Nanobody substitutions against glucosamine-6-phosphate deaminase

The target is glucosamine-6-phosphate deaminase from Bacillota, an enzyme of amino sugar metabolism. The site is a largely helical surface with aromatic side chains, next to a pair of glutamates and a short loop. The binder is a 121-residue nanobody (VHH). Nothing here has been measured: both the structures and the outcomes are computed predictions.

Target sequence: MQLYMVEDAENLAKKAADVIQEIIKEKPSAVLGLATGSTPIATYQELIRRFQAGEIDFSQVTTFNLDEYFGLEPKHPQSYHTFMHNHLFNYINVAEENIHIPLGVHKDLGDVEGYCKTFEHFISYCGGIDLQLLGIGNNGHIGFNEPAEQLQAKTHLVRLSEKTLEANARFFSKKEEVPQYAITMGIQTILSAKKIVLLAQGVEKAEIIQKLFQTGITTDIPASFLKLHPDVIVIVDQAAGSLLNCNNKECC

Starting nanobody: QVQLQESGGGLVQAGGSLRLSCTTSGFISSKSLMSWFRQAPGEEREFVGAIMLKNDRTDYADSVKGRFTISRDNAKNTFYLQMNSLKTEDTAVYYCARLGNYRGSGLALVWGQGTQVTVSS

Predicted complex (target, then binder):
């Protein structure tokens, strides 16, 4: 894992966008793995700015998202389909048929298992993911791969944690409307990307970023599995990196 | 909306051959993945193989590799599963499926109704 400590969230977004832009410049048909959540929003805003300035062309790009809530229609205001369109896809020239966000609505659990297996094959048939963008949870999760005794290798249905349910409750009128499950890429699915970019910003990430760089590989910190990957860039702002020891050459 | 209909199932002796057809309604984007699954009684659905329409790249489950072949006929909007050297373990309901993004619906998997294949010893 190669660490970049930048001054603030704006410079984090610019650094992430630099990496993404270079991938697309080298391969106009690049396949990008994308994330939701608050962390990538500034990166997406920077990509939009560069697209509007004529610096990036997304017309041949293919995208895959890490996850989607089970039970939400794509048009639901809280779906990751809606999130991605509101924060990126409505403002760039990526073709709609090249956007691949997991579908949350299925007839039954048997259909979900077949869907997940087919989703894995579809990534492979598109040539695999060239660059996977990730955020990290305060507990070290990536996608919906939460700390556990065991982690799943491939795309799967996962029950959401109580902490996630509580965090999501504010976005729904009724408690029973809060999604209880999600479809998420597994650890092997994420590790199969050619390059991984992990973003962390803000002081609330400082402890997990410190733990990530101090620990071995453990299921208690799902992001620690990124240490198996030969090409991982970790980009943190000064707040998220505030507990790192920069006397160590690994920091600098 | 895309609809899929399988046909060509039936009874066949072990060592024999059978060709399944999957007829599609409407246009299917070249960015779709067409796949075959099977389900034996009391078992989960098992991936059999797939073809990527963009480049005709195929892939198969290890259990059928070398015996089964997927092909297509664009003029008939039809996908085929050619099954050779059939074994009793190949007895199942076979399903055709399409994965692709369809305007505003996200990345959706559409299933056919299934066709029964029975391999007798």
């Amino acid at each position: 894992m190669q660490l970049y400590m930048v001054e603030d969230a704006e410079n984090l977004a610019k650094k992430a966008a630099d990496v993404i832009q270079e991938i697309i410049k080298e391969k106009p048909s690049a396949v990008l793995g994308l994330a939701t959540g608050s962390t990538p929003i500034a990166t997406y805003q920077e990509l939009i700015r560069r697209f509007q300035a004529g610096e990036i062309d997304f017309s041949q790009v293919t995208t895959f998202n890490l996850d989607e809530y089970f039970g939400l229609e794509p048009k639901h205001p809280q779906s990751y389909h809606t999130f991605m369109h509101n924060h990126l896809f409505n403002y760039i020239n990526v073709a709609e048929e090249n956007i691949h966000i997991p579908l949350g609505v299925h007839k039954d659990l048997g259909d979900v298992e077949g869907y997940c297996k087919t989703f894995e094959h579809f990534i492979s048939y598109c040539g695999g993911i060239d660059l996977q963008l990730l955020g990290i949870g305060n507990n070290g999760h990536i996608g919906f791969n939460e700390p556990a005794e065991q982690l799943q290798a491939k795309t799967h249905l996962v029950r959401l944690s109580e902490k996630t349910l509580e965090a999501n409750a504010r976005f729904f009128s009724k408690k029973e409307e809060v999604p209880q499950y999600a479809i998420t890429m597994g650890i092997q699915t994420i590790l199969s990307a050619k390059k991984i970019v992990l973003l962390a910003q803000g002081v609330e990430k400082a402890e997990i970023i410190q733990k990530l760089f101090q620990t071995g590989i453990t299921t208690d910190i799902p992001a620690s599995f990124l240490k198996l990957h030969p090409d991982v860039i970790v980009i943190v702002d000064q707040a998220a990196g505030s507990l790192l020891n920069c006397n160590n050459k690994e920091c600098c | 909306q895309v609809q899929l209909q399988e046909s060509g199932g039936g009874l066949v002796q072990a060592g024999g051959s059978l060709r399944l057809s999957c007829t599609t309604s409407g246009f299917i984007s070249s960015k779709s993945l067409m796949s075959w699954f099977r389900q034996a009684p009391g078992e989960e659905r098992e991936f059999v193989g797939a073809i990527m329409l963009k480049n005709d790249r195929t892939d198969y489950a290890d259990s059928v590799k070398g015996r089964f072949t997927i092909s297509r006929d664009n003029a008939k909007n039809t996908f085929y599963l050619q099954m050779n050297s059939l074994k009793t373990e190949d007895t199942a309901v076979y399903y055709c499926a399409r994965l692709g993004n369809y305007r505003g619906s996200g990345l959706a998997l559409v299933w056919g109704q299934g066709t029964q294949v029975t391999v007798s010893s």

Numbering is sequential along each chain and follows no antibody scheme. At the start, the binder's CDR2 gathers around target Tyr125, while CDR1 and CDR3 reach both the helix bearing target Phe122 and the stretch from Glu96 to Ile101. Each candidate is made from the best design so far, the incumbent, and compared with it.

The first candidate carries Asn101→Ser in CDR3, where the asparagine hydrogen bonds to the backbone of target Glu96 and Ile99. It is a better predicted binder and becomes the incumbent. Serine keeps the bond to Ile99, trades the one to Glu96 for one to His100, and rests against Glu97. The shorter polar side chain probably fits more comfortably along this stretch of the target.

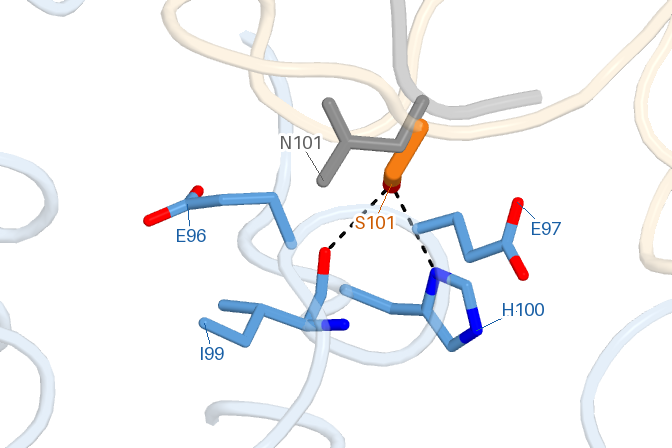
Asn101→Ser, with the old side chain in gray, the new one in orange, and target Glu96, Glu97, Ile99 and His100 in blue. Each close-up shows one of several predicted models, with close polar atoms joined by dashes; the text goes by what most predictions agree on, which may be fewer bonds.

Leu107→Asp changes a CDR3 leucine that lies against target His100, Phe119 and Phe122 and makes backbone hydrogen bonds with Ile101 and Tyr115. The modelled interaction gets far weaker, so leucine stays. The variant cannot be placed reliably on the target, leaving no new contacts to read. A likely cause is the cost of stripping water from a carboxylate to bury it among aromatic rings.

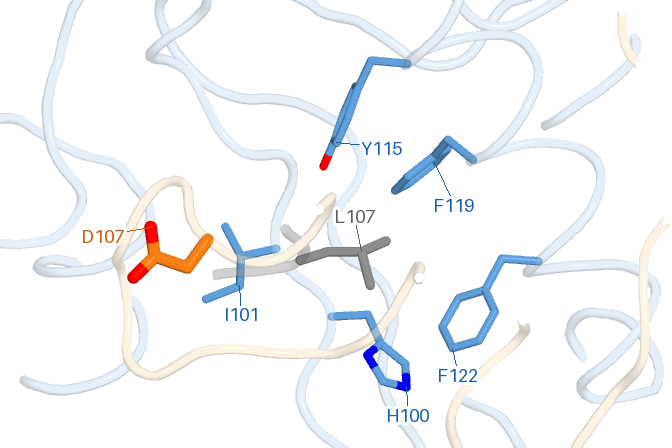
Leu107→Asp, overlaid on the earlier design's pose, with target His100, Ile101, Tyr115, Phe119 and Phe122.

The next candidate combines Arg103→Leu and Leu107→Glu in CDR3. The arginine leans on target Glu96, and the leucine sits among the aromatic rings just described. This pair is predicted to bind far worse and is dropped. Again no dependable arrangement of the complex emerges. The two effects cannot be separated, though the aspartate result makes the negative charge at binder position 107 the natural suspect.

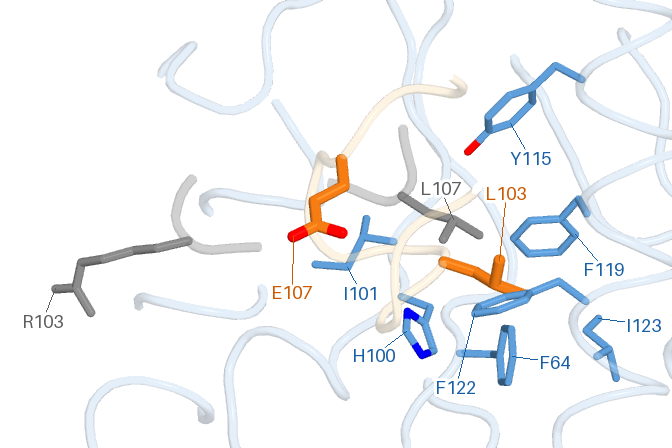
Arg103→Leu and Leu107→Glu, overlaid on the earlier design's pose, with target residues including His100, Tyr115, Phe119 and Phe122.

In CDR1, Lys31→Tyr replaces a lysine that lies along target Glu97 and Asn98, forming a salt bridge with the first and a hydrogen bond with the second. The result is a poorer predicted binder, and the incumbent stands. Tyrosine touches the same residues but makes neither polar link. It seems to give up those interactions without finding anything new for its ring.

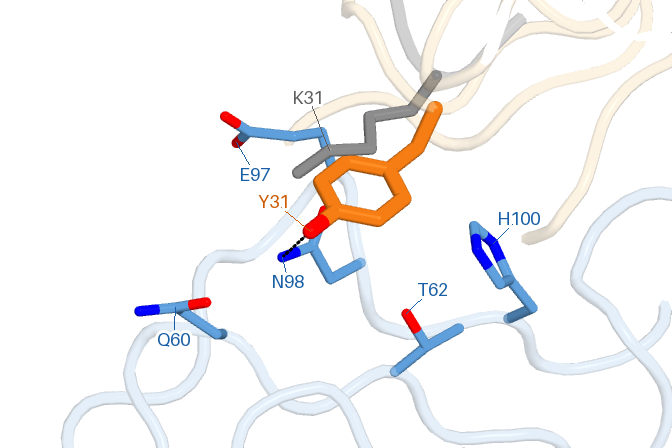
Lys31→Tyr beside target Gln60, Thr62, Glu97, Asn98 and His100.

Gly106→Ser adds a side chain where CDR3 only brushes target Pro74, His81 and Ile101. The modelled interaction weakens, and glycine is retained. Serine makes similarly faint contact, now also with target Leu103, and binder Ser105 meets target Ile99. However, binder Ser101 loses its hydrogen bond to Ile99 and its contact with Glu97, and binder Lys31 no longer rests on Asn98. Glycine may allow a loop shape that keeps those other residues in place.

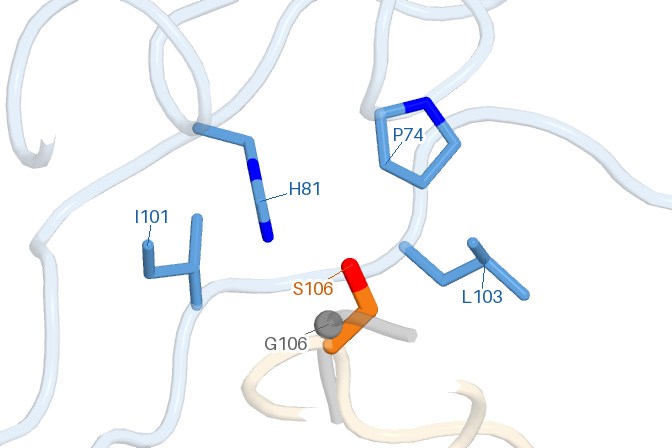
Gly106→Ser with target Pro74, His81, Ile101 and Leu103.

Ser30→Arg and Lys31→Met come together in CDR1. The serine has no lasting contact with the target, while the lysine has its polar links to target Glu97 and Asn98. The candidate is predicted to bind better, and both substitutions are carried forward. Arg30 finds no steady partner, and Met31 lies against target Glu97 and Phe122. Methionine gives up the salt bridge just as tyrosine does, but its flexible, nonpolar chain reaches the aromatic patch, which may repay the loss. Neither substitution is tested alone, so the credit belongs to the pair.

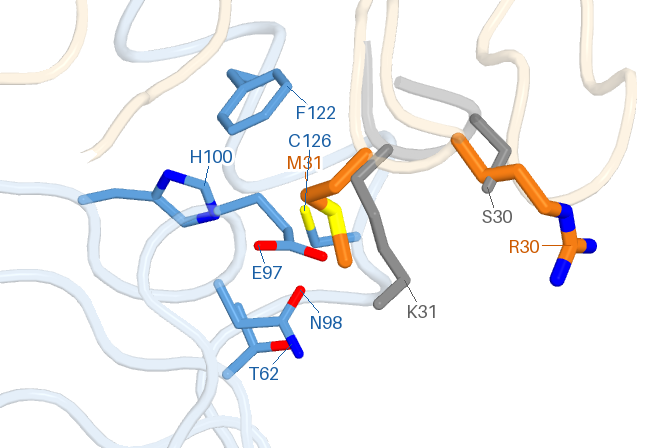
Ser30→Arg and Lys31→Met with target Thr62, Glu97, Asn98, His100, Phe122 and Cys126.

Leu107→Val shortens the CDR3 side chain that contacts target His100, Phe119 and Phe122. This makes a poorer predicted binder and is not kept. Valine preserves those contacts and the backbone hydrogen bonds, and also presses against target Ile101. Elsewhere, binder Asn55 gains a hydrogen bond to the backbone of target Tyr125 and binder Leu109 meets Thr118, while binder Arg103 leaves Glu96. These contacts do not explain the decline, but a shorter, β-branched side chain may fill the space less snugly.

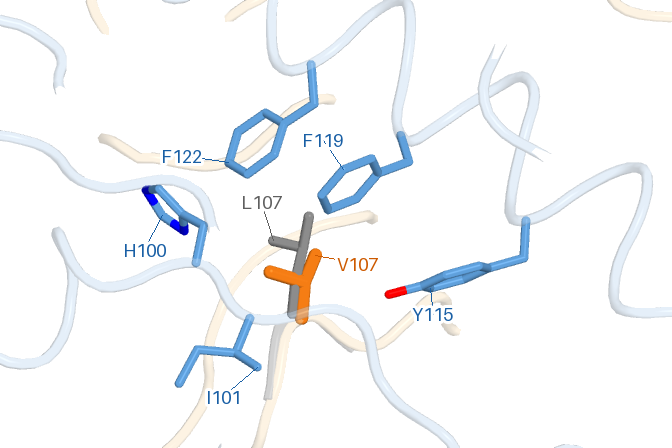
Leu107→Val among target His100, Ile101, Tyr115, Phe119 and Phe122.

Another candidate pairs Tyr102→Arg with Leu107→Val. The CDR3 tyrosine has no consistent target contact, whereas the leucine occupies the aromatic patch. The modelled interaction is weaker than the incumbent's, and neither substitution is adopted. Arg102 also lacks a steady partner, and valine makes the same contacts as before, with binder Leu109 again gaining target Thr118 and Arg103 losing Glu96. Valine alone could account for the outcome, and the arginine does not rescue it.

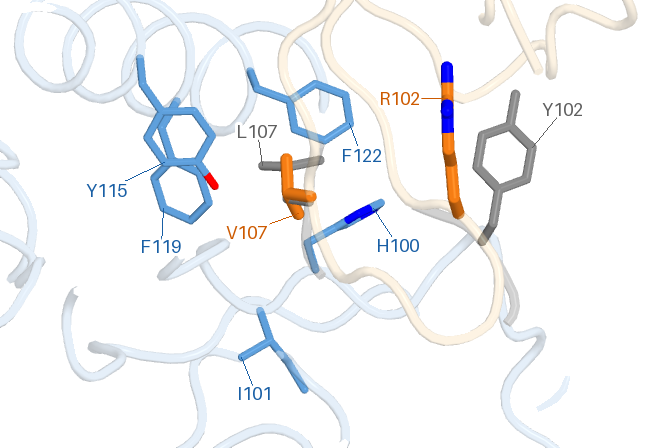
Tyr102→Arg and Leu107→Val with target His100, Ile101, Tyr115, Phe119 and Phe122.

Arg103→Pro replaces the CDR3 arginine that leans on target Glu96. Predicted binding is about the same, so the incumbent remains. Proline touches Glu96 too, which suggests that this contact needs neither a positive charge nor a long side chain.

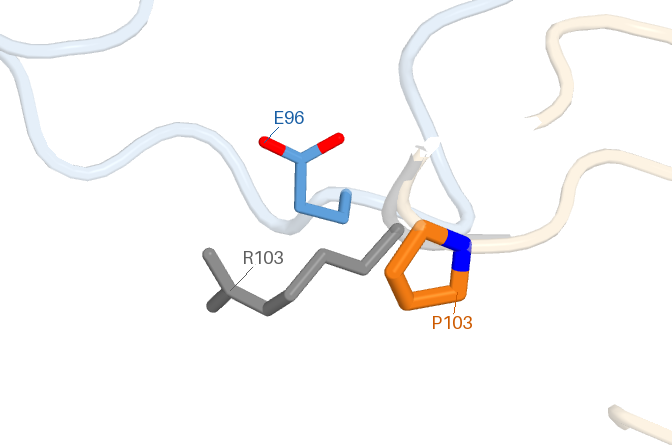
Arg103→Pro next to target Glu96.

Gly104→Val alters a CDR3 glycine that grazes target Pro74 and His81. The modelled interaction is essentially unchanged, and glycine stays. Valine has only a light contact with Pro74, while binder Arg45 gains a salt bridge to target Asp111 and binder Leu109 meets Thr118. There appears to be room for a side chain here, but little for it to grip.

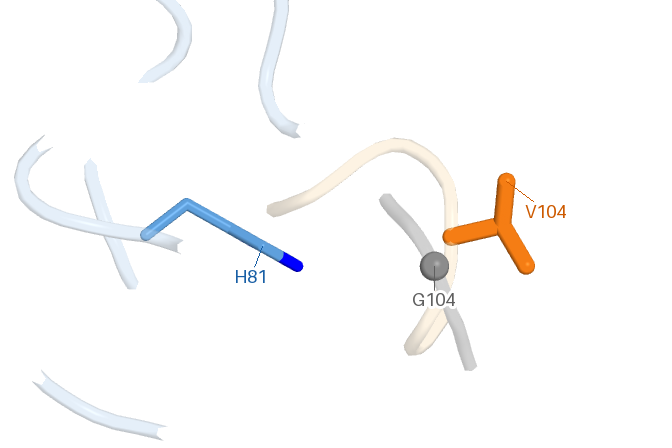
Gly104→Val near target His81.

Leu99→Asn puts an amide in place of a CDR3 leucine that rests on target Thr118 and Phe122. It is a far poorer predicted binder and is discarded. The prediction gives no trustworthy placement for the nanobody. Since asparagine is close to leucine in size, the probable cause is polarity: an amide needs hydrogen bond partners that this largely nonpolar surface may not supply.

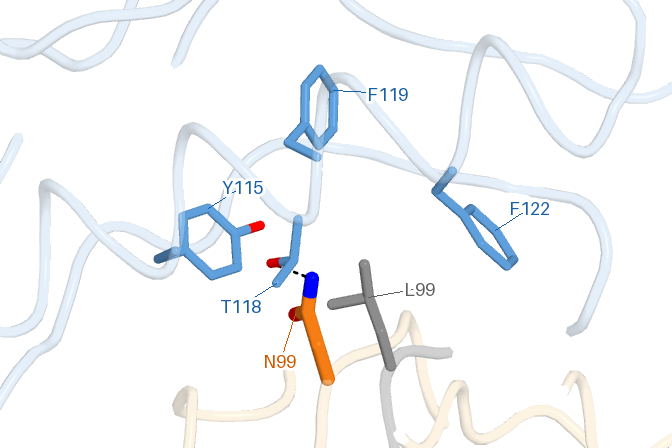
Leu99→Asn, overlaid on the earlier design's pose, with target Tyr115, Thr118, Phe119 and Phe122.

Ser105→Pro falls where CDR3 makes only glancing contact with target Pro74 and His81. The candidate is predicted to bind far worse, and serine is kept. Proline skims the same residues and target Leu103; binder Met31 gains contact with His100, and binder Ser101 loses Glu97. Such small shifts hardly explain so large a drop. Proline restricts the backbone and removes its amide hydrogen, which may strain this part of the loop.

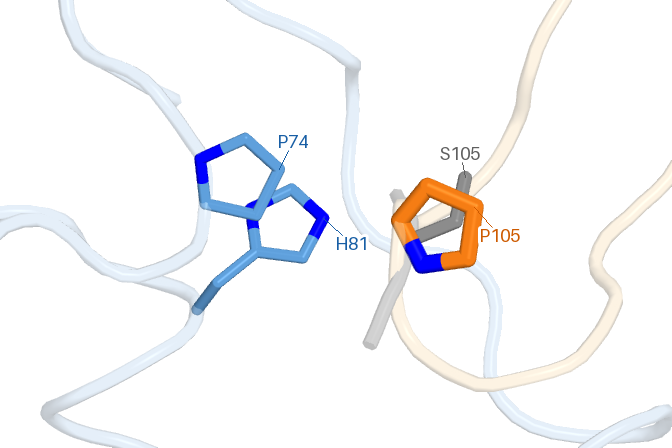
Ser105→Pro with target Pro74 and His81.

In CDR2, Ala50→Phe enlarges a side chain that sits against target Tyr125. The modelled interaction becomes much weaker, leaving the incumbent in place. Phenylalanine contacts target His121 instead, and binder Asp59 also loses its contact with Tyr125. The alanine probably leaves space for the target's tyrosine, which a bulky ring crowds out.

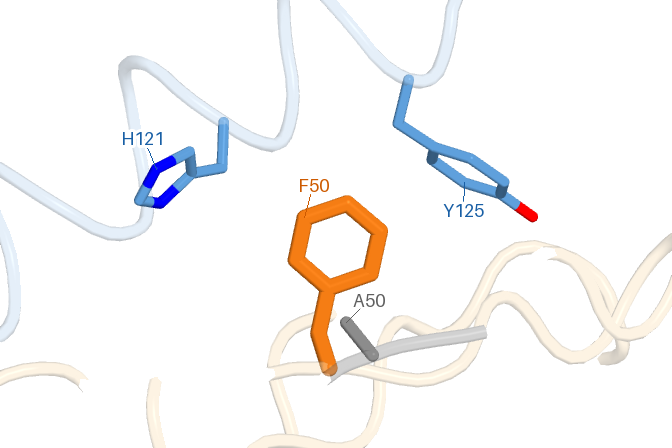
Ala50→Phe with target His121 and Tyr125.

Leu99→Phe places an aromatic ring where the CDR3 leucine touches target Thr118 and Phe122. This candidate is a better predicted binder and takes over as the incumbent. Phenylalanine keeps both contacts and extends to target Tyr115 and Phe119, while binder Asn55 gains a hydrogen bond to the backbone of Tyr125. Together with the asparagine result, this suggests that the position rewards broad nonpolar coverage of the helix.

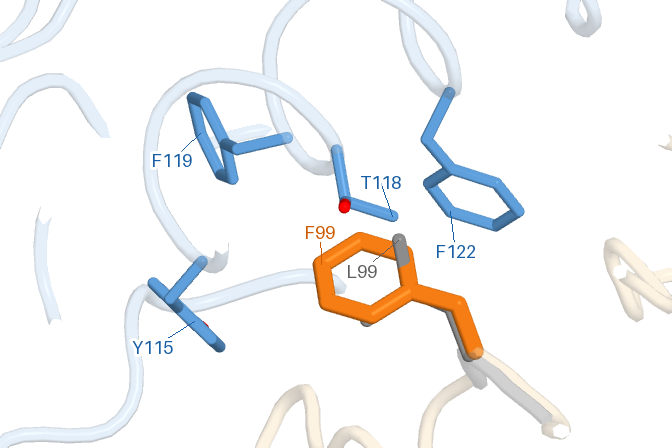
Leu99→Phe with target Tyr115, Thr118, Phe119 and Phe122.

Gly104→Thr introduces a small polar side chain at the CDR3 glycine that lightly touches target Pro74 and His81. The candidate is predicted to bind about as well as the incumbent and is not taken up. Threonine just reaches Pro74. Binder Arg103 gains a hydrogen bond to target Asn90 and a salt bridge to Glu96, but binder Leu107 loses its backbone pairing with Ile101. These changes may offset each other, and as with valine, the position appears tolerant.

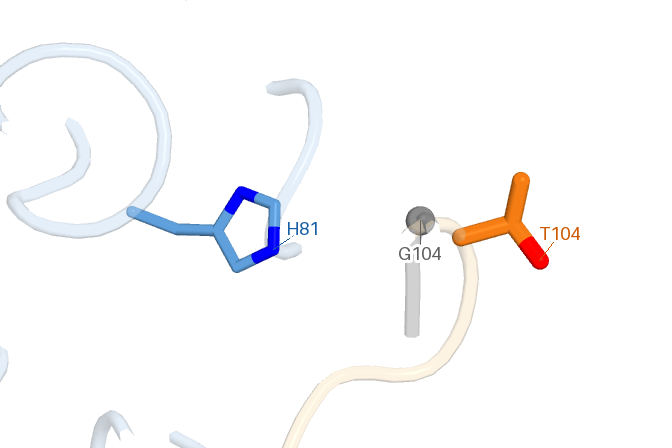
Gly104→Thr near target His81.

The best design overall carries Ser30→Arg, Lys31→Met, Leu99→Phe and Asn101→Ser. It is a far better predicted binder than the starting nanobody, although confidence in its modelled interface is moderate.

Final nanobody: QVQLQESGGGLVQAGGSLRLSCTTSGFISRMSLMSWFRQAPGEEREFVGAIMLKNDRTDYADSVKGRFTISRDNAKNTFYLQMNSLKTEDTAVYYCARFGSYRGSGLALVWGQGTQVTVSS

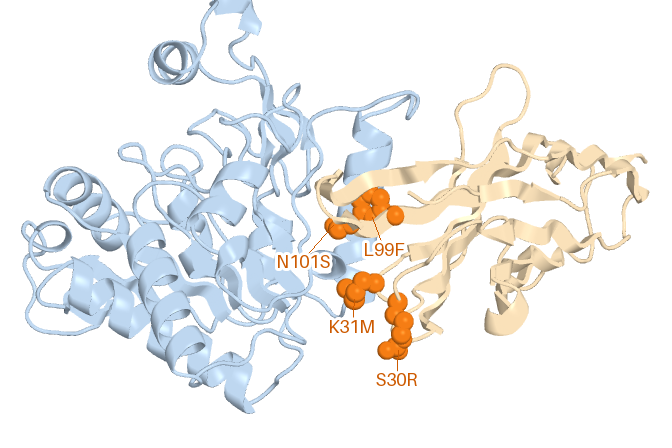
The whole final complex, with the target in pale blue, the binder in pale orange, and side chains that differ from the start as orange spheres.

The predictions favor a binder that covers the target's aromatic patch of Tyr115, Phe119 and Phe122 with well-fitted hydrophobic side chains. Of the residues tried, phenylalanine does best at binder position 99 and leucine at 107, where the backbone also pairs with target Ile101. Beside the patch, they favor a small polar serine at binder position 101, hydrogen bonded to target Ile99 and His100. In CDR1 they favor Arg30 and Met31 as a pair, though the methionine rests on target Thr62 in the final model, so its exact role is uncertain. Target Tyr125 is the other center of the interface, surrounded by binder Leu33, Ala50, Met52, Asn55, Arg57 and Asp59, and position 50 appears to need a small side chain.

The changes to avoid, on these predictions, are a negative charge or a shorter branched side chain at binder position 107, a polar amide at 99, a bulky ring at 50 and tyrosine at 31. Binder positions 103 and 104 accept the single substitutions tried without predicted gain. Ser105 and Gly106 are better left alone despite their slight contact with the target, probably because they help set the shape of CDR3.